The target was the DUF2059 domain-containing protein from Marinomonas.

Target sequence: MKKRILMTALWIGLSSSAIYAQEDAPSPTVNELMSVMRMQDSMSSGFDAMLPMIDALSDQWQLTPEQEHTLKGIYRDWFKNDFDQESLINKISLEYDKVFTEAEMQKMIAFYETPTGQKVLDSLPHLTQLGAQLGMQEGQKKQHLLEEKIRVFYEENVESQP

Starting minibinder: SPEVTVKNIPNAAGFKRWQVKVVIKVFRKKIQEIRRKGGGSPRAKRRIRRLQRLIRRGNRRLDEIIQEMADEIASLA

Backbone model:
Amino acid sequence: MKKRILMTALWIGLSSSAIYAQEDAPSPTVNELMSVMRMQDSMSSGFDAMLPMIDALSDQWQLTPEQEHTLKGIYRDWFKNDFDQESLINKISLEYDKVFTEAEMQKMIAFYETPTGQKVLDSLPHLTQLGAQLGMQEGQKKQHLLEEKIRVFYEENVESQP
Amino acid sequence: SPEVTVKNIPNAAGFKRWQVKVVIKVFRKKIQEIRRKGGGSPRAKRRIRRLQRLIRRGNRRLDEIIQEMADEIASLA
């Protein structure tokens, strides 16, 4: 609860950034792995994936299209100028060092250096987004069935209670 | 695959918000039905007030999900 309030104020406030104390350095092996995986480029693509959330906020606040465009620009500028991508990659690297052995990371590096590994790096962001869209579309297609079941549940289990 | 990415955070939040919106829609439709059937009685008013409270909780949850997404992204930095 208190952490969420602090982080909400951070992403609403312009020019604020979260800078954490430097921890131990990531291993040379995990640094190579992050480079092969093109982690910094993947971070930039991750911001564009936030655009649907900004659209959801725009709907909740009833923004005009022009106001929504301005809001997207605010978040984009914050991510570019204030969000510390280097610190994020460093923290992710330290988590990889905790999870994987050096030998396991060497196998990952070797895989990502293959043509198939490169195709995975190129394709997974799009396939992930497409899967989310297809899942949402199926949910929406069947939404009326879920609404009816929830209505019956409410009437029988919540509204009927003395 | 070991790819845990920030890309999945907005998609999960979108699905959670859709789930909440479905429940809110059910409650709004129920209020409309009670009003159409003569919503002036004390019992009808109590039923509507309960649904209105649940809708307010749902709207707060929609805001919380956005904040949780922002917190999750920020915690990665």

The structures and binding effects described here are all model predictions, and experiments might show something different.

The first round paired P10M with V22T, and predicted affinity was essentially unchanged. In the binder's first helix, Pro10 had rested on the target's Ala49, and methionine also reached Met50, Pro52 and Met53. Thr22 kept valine's contacts with target Gln143 and Leu146 and added a hydrogen bond to Gln143. However, the binder shifted and its Trp18 lost a hydrogen bond to that same glutamine, so gains and losses may have canceled. The starting design remained the current lead.

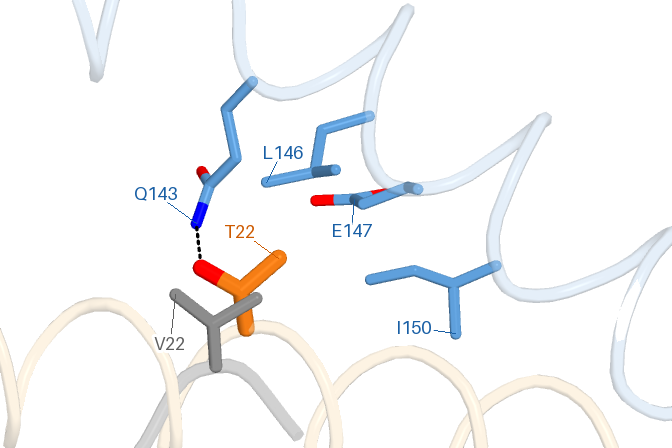
V22T, with the old side chain in gray, the new one in orange, and target residues Gln143, Leu146, Glu147 and Ile150 in blue. Here and below, any dashes link polar atoms that lie close in one sampled model; a bond that most other predictions lack is treated as absent in the text.

Round two, P2F with M69A, was predicted to boost binding. The binder's Pro2 had only grazed the target, whereas Phe2 lay against Met39, Ser42, Met43, Leu88 and Ile92 and made a backbone hydrogen bond to Ser42. In the second helix, shortening Met69 gave up most of its contact with target Met53. Covering a largely hydrophobic patch with an aromatic ring plausibly outweighed that loss, though neither mutation was tested alone. Both were carried forward.

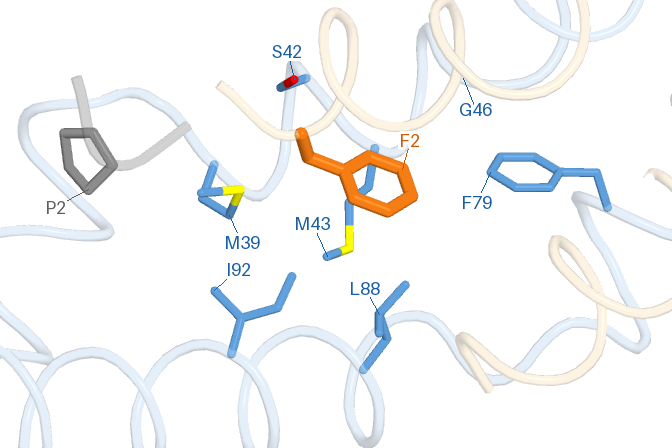
P2F, with the old binder overlaid on the new pose, near target Met39, Ser42, Met43, Leu88 and Ile92.

Next came K7D and V22Q, which scored far below the current lead. The binder's Lys7 had touched target Ala49 and Pro125, and its Val22 had sat against Gln143, Leu146 and Glu147. The variant could not be placed reliably, so its contacts were unknown. The charge reversal, the loss of a compact hydrophobic side chain, or both could have been responsible.

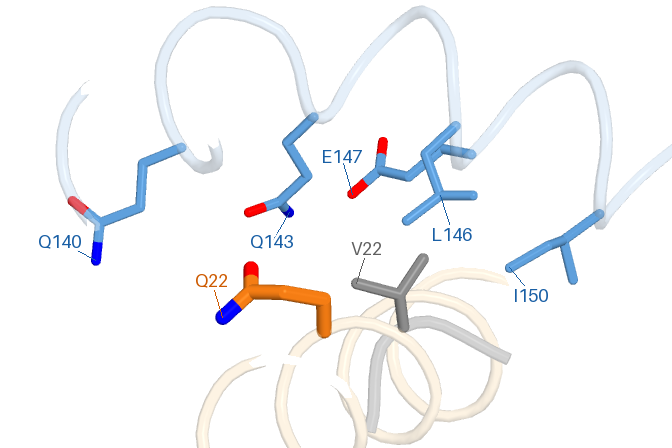
V22Q with target Gln140, Gln143, Leu146, Glu147 and Ile150.

A77M, in round four, made no appreciable difference to predicted binding and was not kept. At the binder's C-terminus, alanine and methionine both touched target Phe83 and hydrogen-bonded to Lys91 through the backbone. The longer side chain found no additional partner.

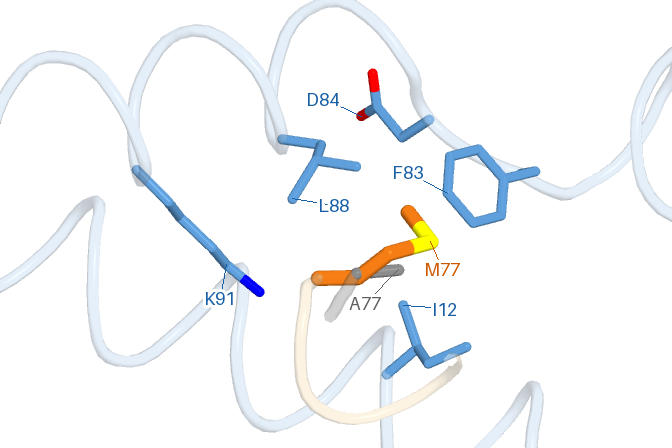
A77M beside target Phe83, Asp84, Leu88 and Lys91.

Round five combined N11D and W18S and was expected to reduce affinity sharply. The binder's Asn11 had contacted target Ala132, while Trp18 had spread across Met136, Gly139, Gln143 and Leu146, hydrogen-bonding to Gln143. No dependable arrangement of the new complex emerged. Serine cannot cover a tryptophan's footprint, which made it a natural suspect, but the added negative charge may also have mattered.

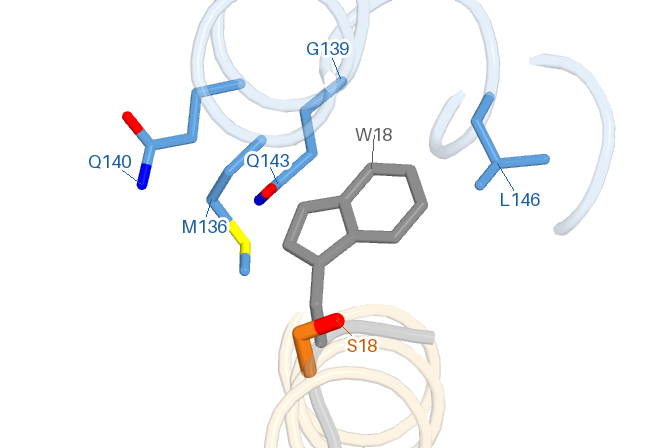
W18S with target Met136, Gly139, Gln143 and Leu146.

With V22N and D63L, predicted affinity was much lower than the current lead's. The pair replaced the binder's valine beside target Leu146 with a polar amide and removed the aspartate that had hydrogen-bonded to target Gln60. Either could have been costly, but the binder's position was too uncertain to reveal any new contacts.

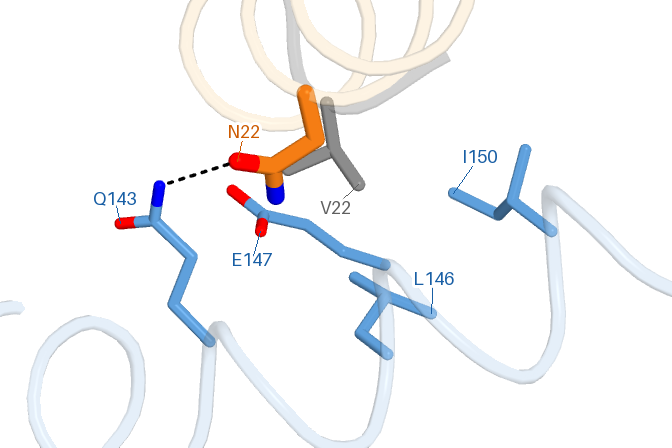
V22N alongside target Gln143, Leu146, Glu147 and Ile150.

Round seven, V23L plus L62Y, was computed to be unfavorable. The binder's Leu23 settled onto target Ile150, which valine had only brushed, but Tyr62 found no stable partner where leucine had skimmed target Gln60. Binder Val22 also lost its contact with target Glu147. The larger side chains may have disturbed the fit, though the contacts gave no clear explanation.

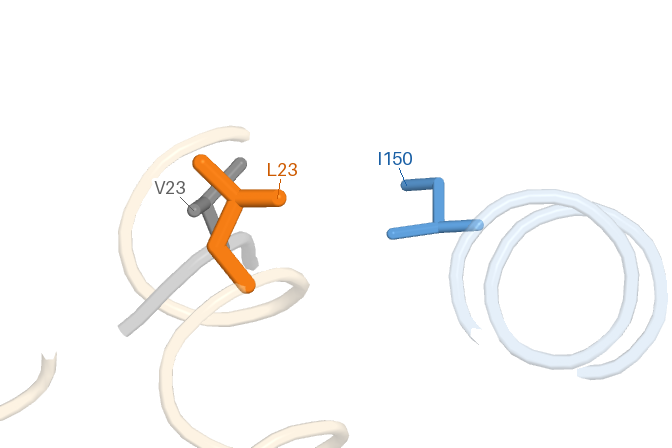
V23L next to target Ile150.

I66Y scored about level with the current lead and was set aside. The binder's isoleucine had leaned on target Leu57, while tyrosine leaned on neighboring Ala56, apparently trading one hydrophobic contact for another.

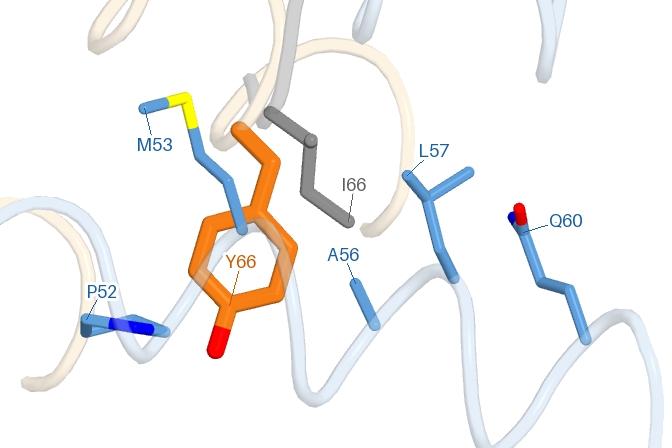
I66Y with target Met53, Ala56, Leu57 and Gln60.

In round nine, E33R was computed to be roughly neutral. The binder's Glu33 had sat close to another negative charge, target Glu155. Arginine ended that pairing but landed near the positive Arg151 of the target, so one repulsion probably replaced another. Glu33 stayed.

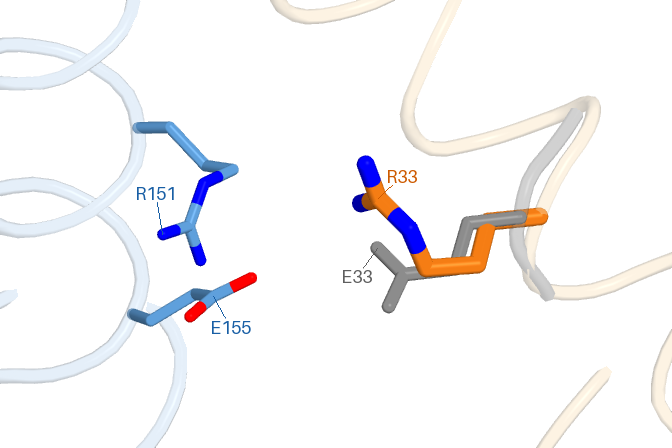
E33R near target Arg151 and Glu155.

K7Q and K30L together left predicted affinity about where it was. The binder's Gln7 preserved lysine's contacts with target Ala49 and Pro125, reached Gln129 and hydrogen-bonded to the Pro125 backbone. Leu30 gave up lysine's salt bridges to target Glu155 and Glu159 and lay against Arg151 and Tyr154 instead. The new contacts may have offset the lost charge pairs, and neither mutation was retained.

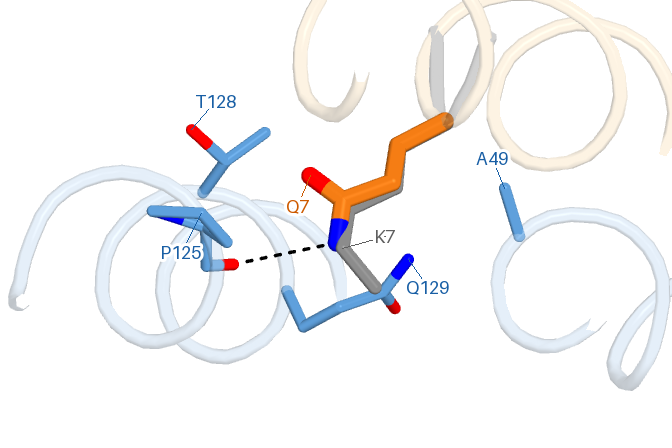
K7Q with target Ala49, Pro125, Thr128 and Gln129.

Round eleven coupled K7Q with G14Y and was predicted to diminish binding. This time the binder's Gln7 held on to target Ala49 but lost Pro125. Gly14 had made only glancing contact with target Met136, and tyrosine did no more with Pro52. Since K7Q had just appeared in a neutral pair, an awkward fit of the rigid ring seemed the likelier cause, although this was not isolated.

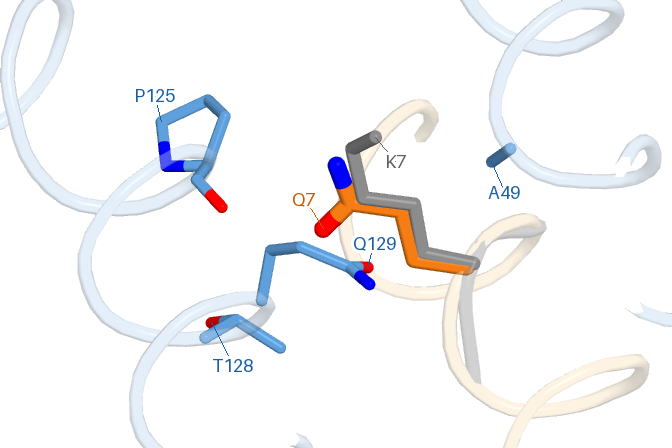
K7Q shown against target Ala49, Pro125, Thr128 and Gln129.

A70F, in round twelve, was expected to enhance affinity. In the binder's second helix, Ala70 had scarcely reached target Met53, whereas phenylalanine nestled against Met50, Met53, Ile54 and Tyr75. Nearby, binder Ala74 gained contact with target Trp78. The ring appeared to fill a hydrophobic space that a methyl group had left open, and as the only mutation it could take the credit. This design became the current lead.

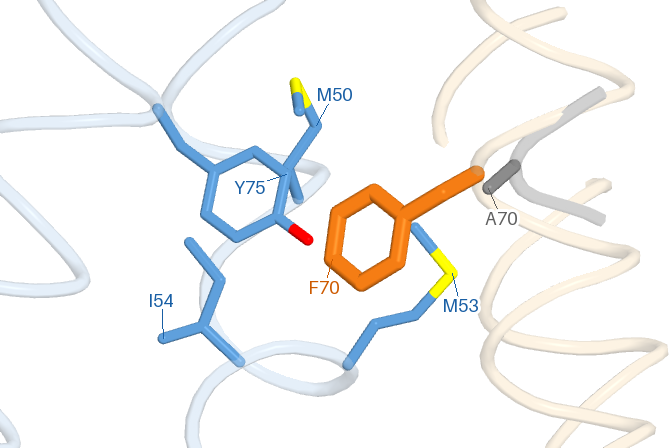
A70F among target Met50, Met53, Ile54 and Tyr75.

The combination of F15Y and F27R was computed to be strongly unfavorable. The binder's Phe15 had covered target Ala132, Gly135 and Met136, but tyrosine kept only a faint touch on Met136. Phe27 had rested on target Tyr154, while arginine made no lasting contact. Both mutations added polarity where a nonpolar ring had fitted, a plausible reason for the drop, though their shares could not be separated.

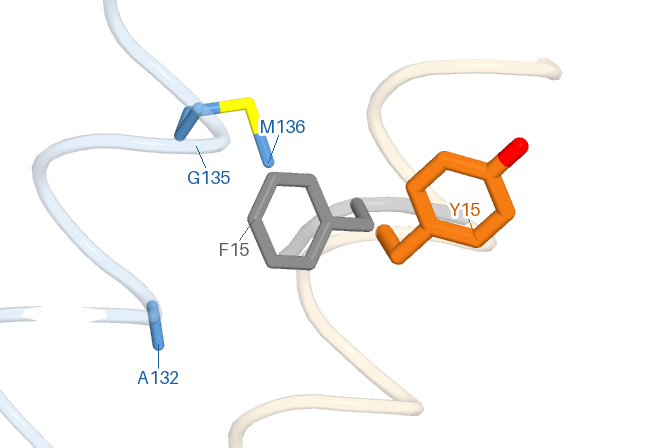
F15Y beside target Ala132, Gly135 and Met136.

Round fourteen, D63N, had little effect on predicted binding and was not adopted. Aspartate and asparagine both lay against target Gln60, suggesting that this binder position did not need its charge.

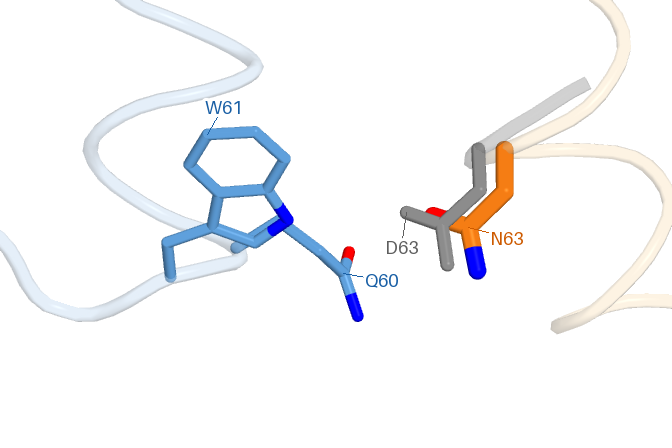
D63N with target Gln60 and Trp61.

P10V with G14L scored far above the current lead. The binder's Val10 touched target Met53, as proline had in that design. Leu14 only skirted target Pro52, Ala56 and Met136, where glycine had skirted Met136. Elsewhere, binder Phe2, Trp18 and Leu62 picked up target Phe83, Gln140 and Gln60, respectively. These modest changes did not readily explain so large a gain. Proline and glycine both tend to destabilize helices, so replacing them may have steadied the first helix. Both mutations joined the current lead.

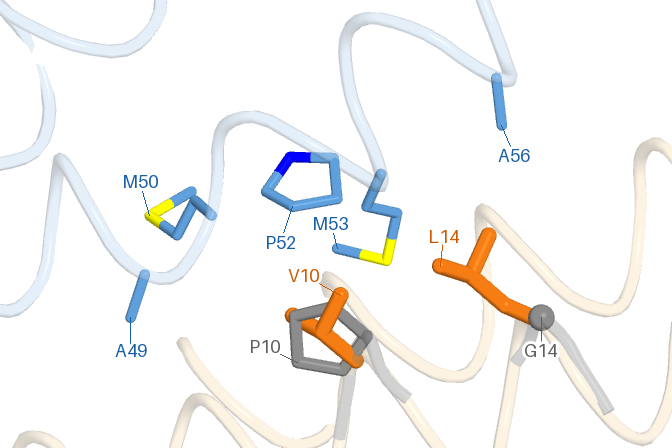
P10V and G14L near target Ala49, Met50, Pro52, Met53 and Ala56.

In round sixteen, V26N lowered predicted affinity. The binder's Val26 had fitted against target Glu147, Ile150 and Arg151. Asparagine stayed on Glu147 and hydrogen-bonded to its backbone, but lost the other partners. The polar bond apparently did not repay the lost nonpolar packing, and valine was retained.

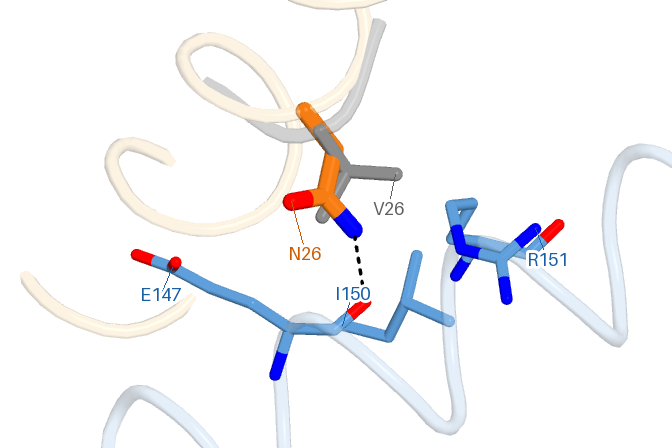
V26N with target Glu147, Ile150 and Arg151.

The best design overall was the one from round fifteen. It carried P2F, P10V, G14L, M69A and A70F, and its predicted affinity was far higher than the starting design's.

Final sequence: SFEVTVKNIVNAALFKRWQVKVVIKVFRKKIQEIRRKGGGSPRAKRRIRRLQRLIRRGNRRLDEIIQEAFDEIASLA

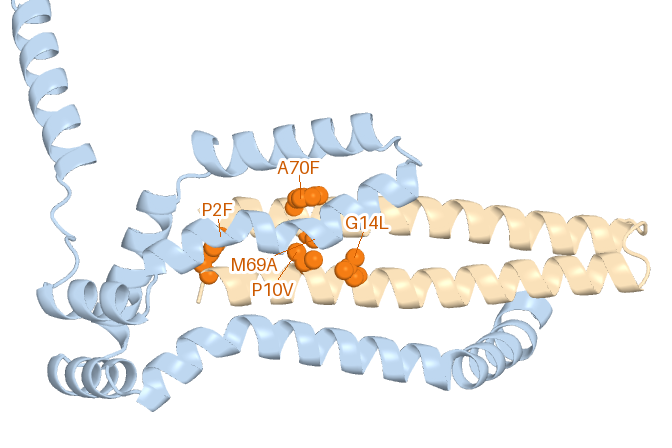
The whole final complex, with the target in pale blue, the binder in pale orange, and side chains that differ from the start as orange spheres.

For this target, the predictions favored a helical binder with well-fitted hydrophobic anchors. Phenylalanine at binder position 70 suited the target patch of Met50, Met53, Ile54 and Tyr75, and valine at 26 suited the surface around Ile150. On the less direct evidence of paired mutations, they also favored Phe2 near target Met43 and Leu88, Phe15 and Trp18 on Met136, a compact side chain at 22 beside Leu146, and Phe27 on Tyr154. Valine at 10 and leucine at 14 were together preferred over proline and glycine. The binder's Lys25, Lys29, Lys30 and Arg47 complemented the target's Glu147, Glu155 and Glu159, although Lys30 was replaceable in one pairing.

The changes to avoid, by these predictions, were asparagine at 26 and combinations that put an amide at 22, made the aromatic anchors more polar, or placed tyrosine at 14 or 62. Extra bulk brought no computed benefit at 66 or 77, and it helped most clearly at 70, where the larger side chain reached additional hydrophobic surface.